Q: What chemical problem does this site pose?

A: The target, a protein tyrosine phosphatase from Tylenchomorpha, presents a surface made largely of loops, with hydrophobic side chains lying among charged groups and exposed backbone. A binder must cover the greasy parts while finding partners for the polar groups it buries. All structures and changes in binding described here are computed, not measured.

Q: We start from a 66-residue helical minibinder and this target.

Target: MFVPPKVPEEKPQKPTILFSICEIRPHLFIAGYGAITEKKLKDHGITHVVDCTNIPKSKCYEGIEYFDVPVDDSEMGRLNKYFESSAEFIEQAKSKGGKTIVYCAAGVSRSAALCMVYLMISEKITLEESYIVVCRARPLIAPNNGFWRQMIDFEKEKTGQNTVQLLKGMNRPVPSVYLNKSKIIGST

Starting binder: DEKVLERIRELYKKTKDKKAKEIIMVLKIVFPRAEALMSKEEIEKFYSLLNEGKYEEALKMLIKKI

A model of the two together, with the target as the first chain:
């Protein structure tokens, strides 16, 4: 008897991931700015913020320590200037028993890149492995290709490895990790 | 595709519901990054979802590509 293979179905769901604070590690969180409220920060025990929004009037809450990363989400943005300093800020917070949230406007590009770099530094994992970790926590992450080049260069400088390549696509290069996305997060 | 991006910008301007507006902002950011992995048929389907106001479905489509 032949049983047809199950086809993944797209059902009408209420995906809230965009409006959620996502946990990467017990001490490390990622979000878009629209998800940020004082109550949510308190409920997660957040003590430290890496603010990648580059918004002059972004809200700062009392009792929380802030690290500002004033970089636009553009391929010309020099996010790498903040790779090591933001990672040190997150690690210092952890050493004090604190918890850090990293957010940008949408929680897609700047915050994702800084979280990936932090994991590379702190856990001594590859760029590919760091993408898998952050992508599982927040499947909508998509650093721009300028940030991908900066992270690829950072990995090569620190370890001599190149675990992610920008592959030729139809209109733009595509990070090689995107080809394995369904294996990373699973089909639902 | 410039036609799709212009439509996303138009929808962002005219949409007043706060949650929908945030989803559309993310579509504007992510679509150019996913477009290279999308067939012409997939781009047309994405455009149809935009015009039907099915922004969460449109976002899920992009997430699968990236």
């Amino acid at each position: 008897m032949f049983v047809p293979p199950k086809v993944p179905e797209e059902k009408p769901q209420k995906p809230t991931i965009l409006f959620s604070i996502c946990e990467i590690r017990p001490h490390l969180f990622i979000a878009g700015y629209g998800a940020i409220t004082e109550k949510k920060l308190k409920d997660h025990g957040i003590t430290h913020v890496v603010d990648c929004t580059n918004i002059p009037k972004s809200k700062c809450y009392e009792g929380i320590e802030y690290f500002d990363v004033p970089v636009d989400d553009s391929e010309m943005g020099r996010l790498n200037k903040y790779f090591e300093s933001s990672a040190e800020f997150i690690e210092q917070a952890k050493s004090k028993g604190g918890k850090t949230i990293v957010y940008c406007a949408a929680g897609v590009s700047r915050s994702a890149a800084l979280c990936m770099v932090y994991l590379m530094i702190s856990e001594k994992i590859t760029l590919e492995e760091s993408y898998i970790v952050v992508c599982r926590a927040r499947p909508l992450i998509a650093p721009n290709n300028g940030f991908w080049r900066q992270m690829i260069d950072f990995e090569k400088e620190k370890t001599g490895q190149n675990t992610v390549q920008l592959l030729k696509g139809m209109n733009r290069p595509v990070p090689s990790v995107y080809l394995n996305k369904s294996k990373i997060i699973g089909s639902t | 595709d410039e036609k799709v991006l212009e439509r996303i910008r138009e929808l962002y301007k005219k949409t007043k519901d706060k949650k929908a507006k945030e989803i559309i902002m993310v579509l504007k950011i992510v679509f150019p990054r996913a477009e290279a992995l999308m067939s012409k048929e997939e781009i047309e389907k994405f455009y149809s979802l935009l015009n039907e106001g099915k922004y969460e479905e449109a976002l899920k489509m992009l997430i699968k590509k990236i």

What does the first candidate, E22->Y in the binder's second helix, do?

A: It is a far better predicted binder and becomes the working design. Glutamate only rested against target F19. Tyrosine keeps that contact, reaches target L18 and G34, and hydrogen-bonds to the backbone of G34 and A105. Binder E56 also settles against target T16. The likely advantage is a ring that covers hydrophobic surface while delivering a hydroxyl to the backbone beside it.

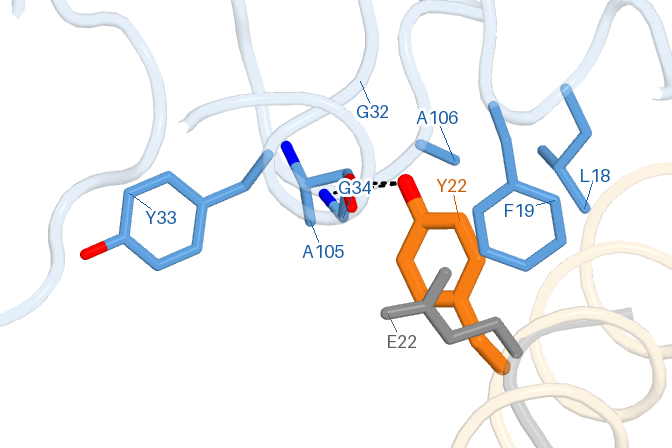
E22->Y is shown near target L18, F19, G34 and A105, with the old side chain gray, the new one orange and target residues blue. These views use one predicted model apiece and draw its polar contacts as dashes; the description keeps to bonds found in a majority of the models.

Q: What about M25->F together with I66->V?

A: This candidate ranks better, and both edits are kept. In the second helix, methionine lay against target A106, whereas phenylalanine covers A105 too. At the binder's C-terminus, valine retains the backbone hydrogen bonds to target Y131 and K181 and the contact with Y178, and adds A142. Binder Y22 loses touch with target L18. Either new side chain may fit more snugly, but their shares cannot be separated.

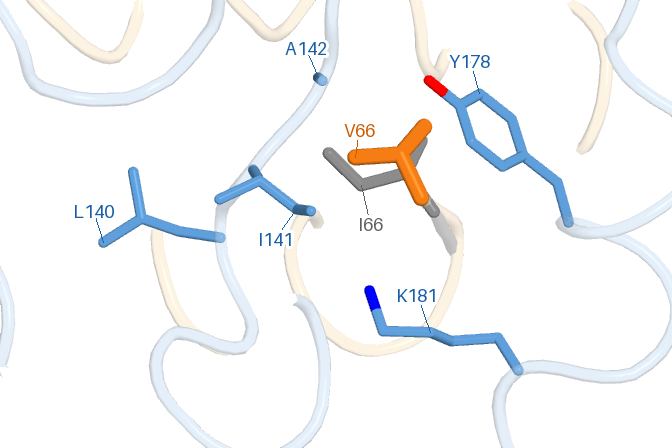
I66->V is shown with target L140, A142, Y178 and K181.

Q: And V26->I with K64->R?

A: The pair is predicted to bind worse, so the working design stands. Position 26, in the second helix, meets target L18 with either side chain, and position 64, in the fourth, only grazes target K181 either way. The contacts do not explain the decline.

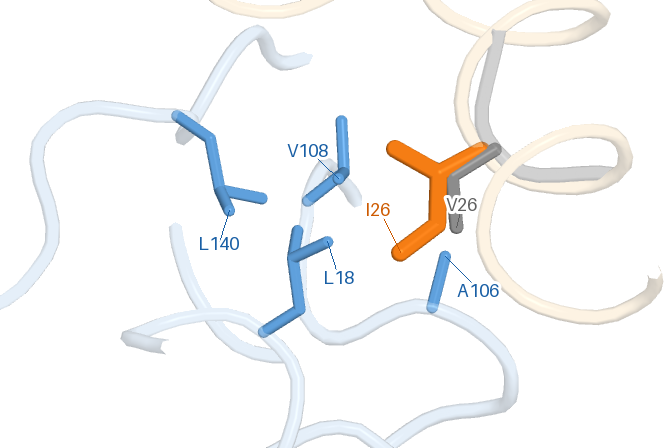
V26->I is shown among target L18, A106, V108 and L140.

Q: How do I29->T and A36->P fare?

A: Together they give a better predicted binder, and both carry forward. In the second helix, isoleucine 29 only brushed target D73, A106 and V108, and threonine still brushes D73 and V108. Proline 36 extends alanine's contact with target M170 to V174. Its ring may suit that hydrophobic patch, or a polar residue may be more comfortable near the aspartate; neither edit is tested alone.

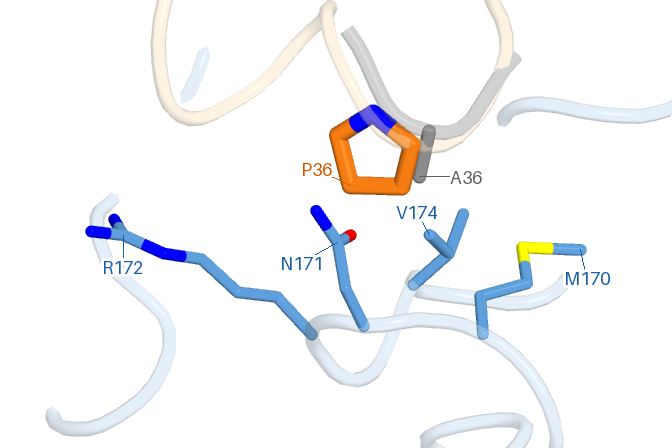
A36->P is shown beside target M170, R172 and V174.

Q: What happens with Y22->H and V66->F?

A: The candidate is expected to be a weaker binder and is set aside. Histidine touches target L18, F19 and A106 but makes none of tyrosine's backbone hydrogen bonds. Phenylalanine 66 meets only target L140, giving up the bonds to Y131 and K181 and the contacts with A142 and Y178. Binder L37 also loses target V174, and binder I63 its bond to K181. The bulky ring may displace the tail, though either edit could be costly.

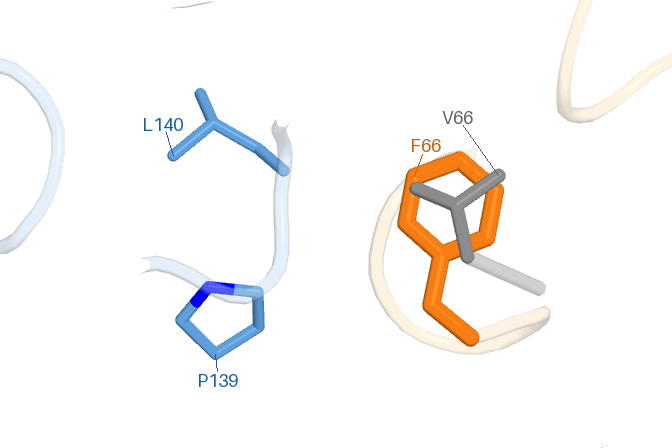
V66->F is shown near target P139 and L140, with the old binder laid onto the new pose.

Q: What does K19->R do?

A: Predicted binding is essentially unchanged, and lysine stays. Both long, positive side chains lie against target F19 from the second helix, so arginine seems to offer nothing new. Binder L59 loses its contact with target L18, at no evident cost.

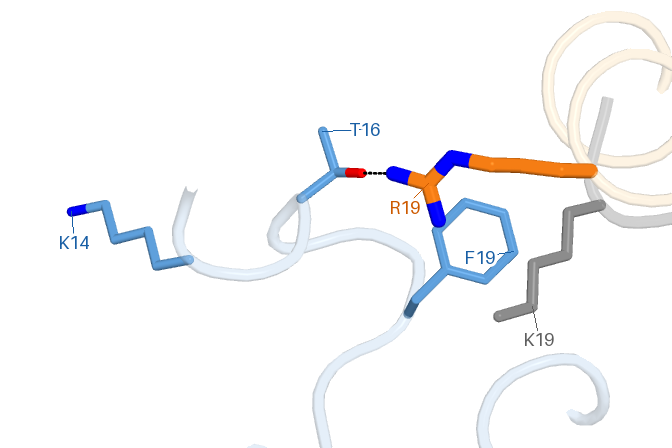
K19->R is shown with target K14, T16 and F19.

Q: And R33->M with I63->A?

A: By the model, this candidate is far less likely to bind, and it is dropped. Arginine, in the second helix, forms a salt bridge with target D73 and hydrogen bonds to S109 and the backbone of A142. Methionine keeps arginine's contacts with target A142 and N144 and adds N145, P175 and Y178, but supplies none of those polar bonds. In the fourth helix, alanine keeps the backbone bond to target K181 but cannot reach P139 and L140 as isoleucine does. Both losses plausibly matter.

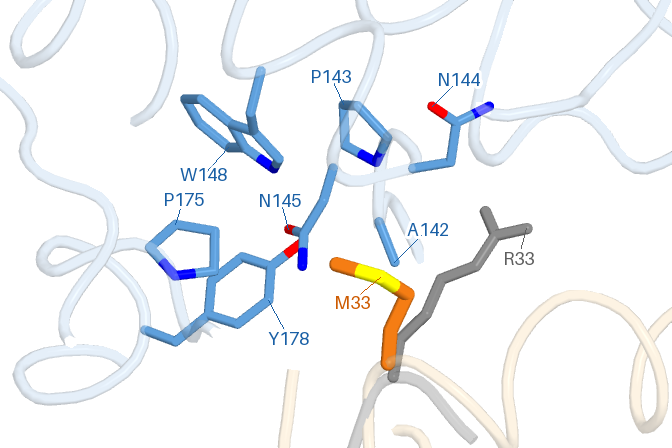
R33->M is shown among target A142, N144, N145, P175 and Y178.

Q: What comes of I23->T with L37->M?

A: The result is expected to be a stronger binder and becomes the working design. Both positions are in the second helix. Threonine keeps isoleucine's contact with target L18 but lets go of F19, while methionine meets target M170, V174 and Y178 just as leucine did. Its flexible chain might settle better there, but the contacts give no clear reason for the gain.

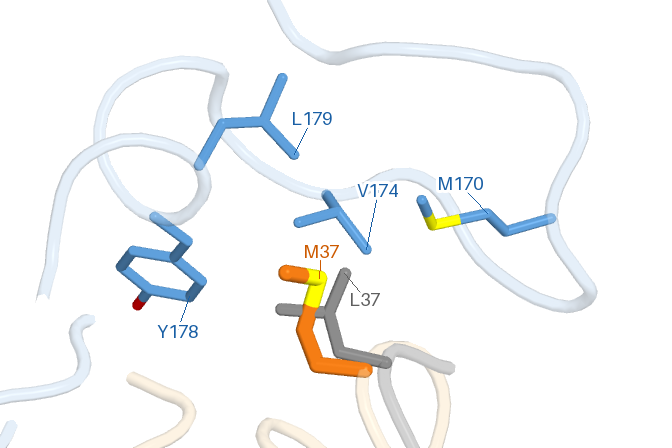
L37->M is shown against target M170, V174, Y178 and L179.

Q: How about Y22->F with P36->A?

A: That combination ranks far worse and is not kept. Phenylalanine lies against target L18, F19 and G34, but without a hydroxyl it loses the bonds tyrosine now makes to the backbone of Y33, G34 and A105. Alanine only skims target M170, R172 and V174, where proline sat firmly against M170 and V174. The missing hydroxyl is a plausible cause, but the looser fit at 36 may contribute.

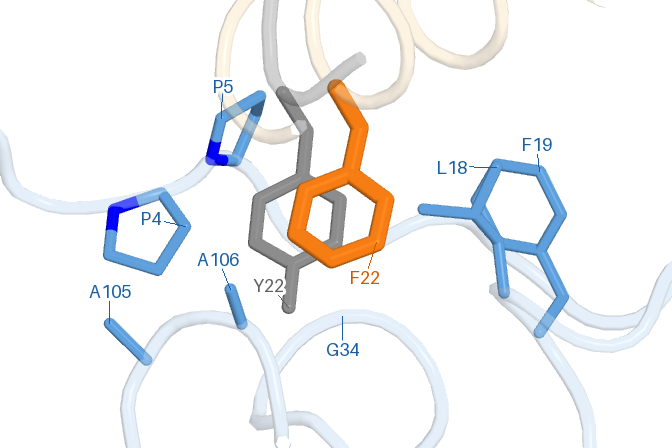
Y22->F is shown near target L18, F19, G34 and A105.

Q: And Y22->M with K65->V?

A: This is a poorer predicted binder, so neither edit stays. Methionine retains only target F19, losing G34 and the backbone bonds. Binder V26 also loses target A106, and binder L59 loses L18. Position 65, in the fourth helix, remains peripheral: lysine grazes target Y178, and valine Y178 and K181. That points toward position 22 without proving it.

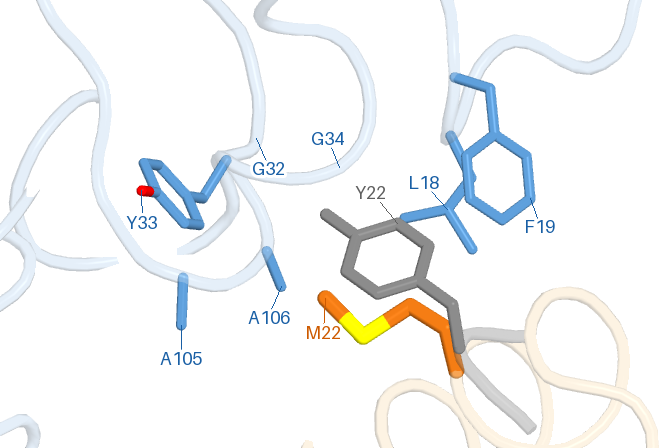
Y22->M is shown with target F19, Y33, G34 and A105.

Q: What about Y22->L with F25->M?

A: The candidate is predicted to bind worse, and the working design is unchanged. Leucine touches only target F19 and has no polar tip for the backbone. Methionine 25 finds no lasting partner, where phenylalanine covered target A105 and A106. Removing both rings appears to loosen the hold on that loop.

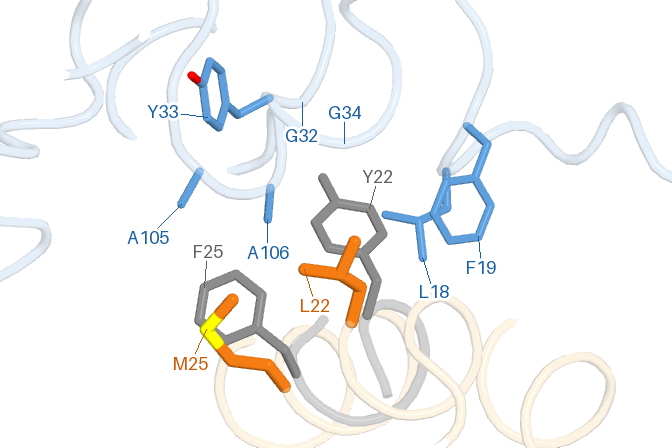
Y22->L and F25->M are shown near target F19, G34, A105 and A106.

Q: What does Y22->V do on its own?

A: It ranks worse, and tyrosine stays. Valine keeps target F19 but loses G34 and the backbone bonds to Y33, G34 and A105. Here the cost belongs to position 22 alone, supporting the inference that hydrophobic contact with F19 cannot replace tyrosine's reach and hydroxyl.

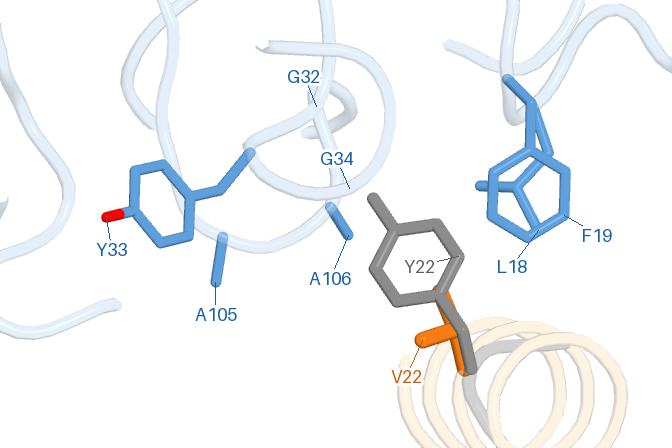
Y22->V is shown with target F19, Y33, G34 and A105.

Q: And L59->M with V66->I?

A: The pair ranks about level with the working design and is not adopted. In the fourth helix, methionine meets target L18 as leucine did. Isoleucine 66 preserves the backbone bonds to target Y131 and K181 and the contact with Y178, trading A142 for L140. Both positions seem to tolerate a similar aliphatic residue.

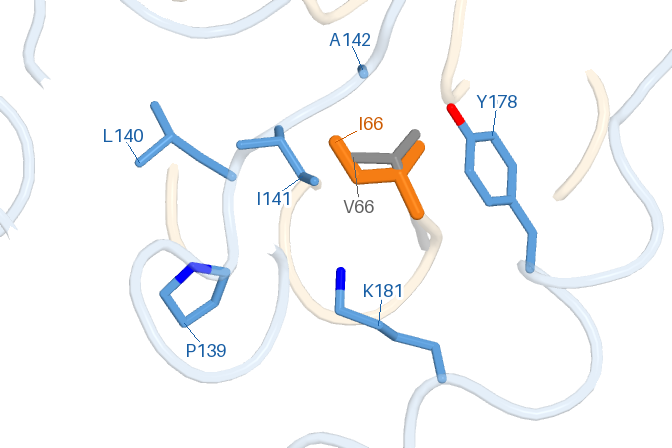
V66->I is shown among target L140, A142, Y178 and K181.

Q: How do E56->P and K64->R fare?

A: They leave predicted binding much the same, and neither is kept. In the fourth helix, glutamate only brushes target T16 by this stage, and proline has no persistent contact. Arginine, like lysine, merely grazes target K181. These edge positions probably have little to gain or lose.

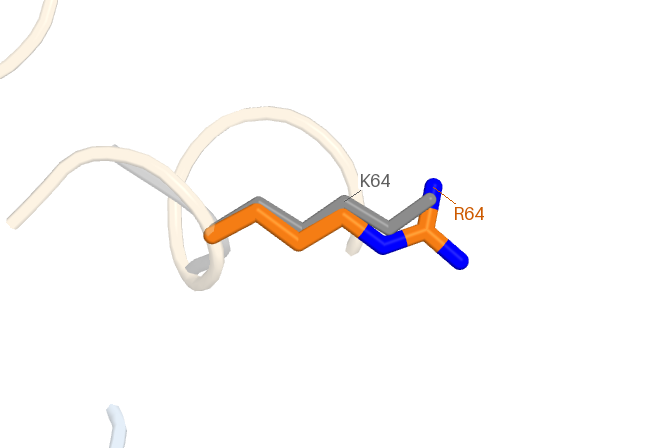
K64->R is shown, with no target residue close enough to be drawn.

Q: What happens with V66->Y?

A: It makes a poorer predicted binder, so valine remains. Tyrosine keeps target A142, Y178 and the backbone bond to Y131, and adds contact with L140 and a bond to its backbone. However, the bond to target K181 disappears and binder M37 loses target Y178, although binder T29 gains V108. As with phenylalanine, a large ring seems to disturb the tail's seating.

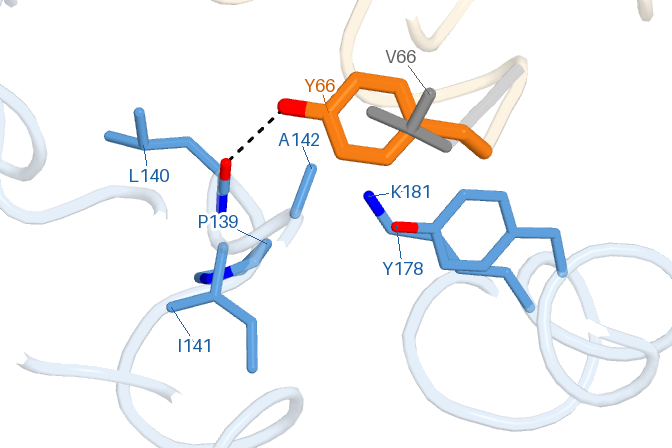
V66->Y is shown with target L140, A142, Y178 and K181.

Q: And R33->E?

A: It is expected to be a far weaker binder and is discarded. Glutamate still touches target A142 and forms a salt bridge with R172, while binder T29 gains target V108. But arginine's salt bridge to target D73, its bonds to S109 and A142, and its contact with N144 all vanish. This single edit suggests that the pocket favors a long, positive hydrogen-bond donor, and that a salt bridge elsewhere is no substitute.

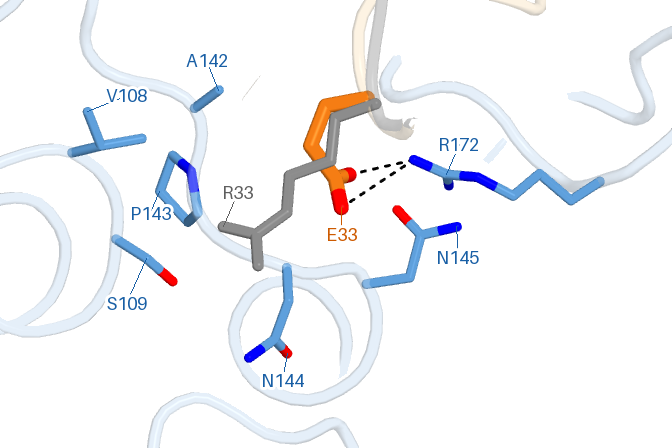
R33->E is shown among target S109, A142, N144 and R172.

Q: Which design is best overall?

A: The working design carrying E22->Y, I23->T, M25->F, I29->T, A36->P, L37->M and I66->V. It is a far better predicted binder than the start, and its interface is modelled with confidence.

Final binder: DEKVLERIRELYKKTKDKKAKYTIFVLKTVFPRAEPMMSKEEIEKFYSLLNEGKYEEALKMLIKKV

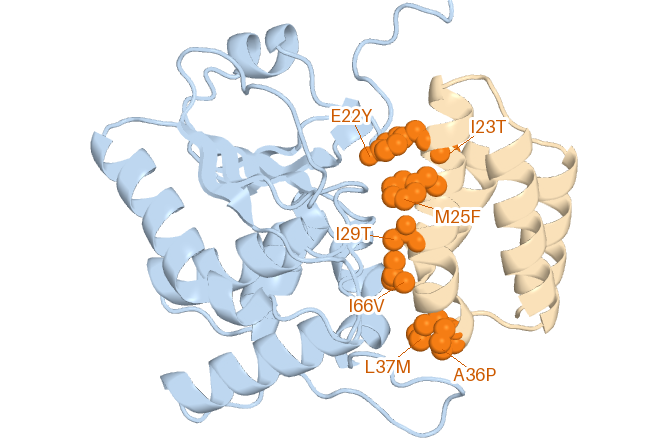
The final complex is shown with the target pale blue, the binder pale orange and side chains that differ from the start as orange spheres.

Q: What does this target want from a binder?

A: The predictions most clearly favor tyrosine at binder position 22, with its ring against target F19 and its hydroxyl at the nearby backbone, and arginine at 33, engaging target D73, S109 and A142. At 66 they favor a compact, branched residue that preserves the backbone bonds to target Y131 and K181.

Around these, the favored design offers hydrophobic cover: F25 over target A105 and A106, V26 and L59 against L18, V30 against V108, P36 and M37 against M170 and V174, and I63 against P139 and L140. These choices are less certain, since none is tested alone. Binder positions 19, 56 and 64 appear tolerant of the edits tried. The predictions argue against giving up the tyrosine at 22, removing or reversing the charge at 33, and placing an aromatic ring at 66, even when the replacement makes new contacts.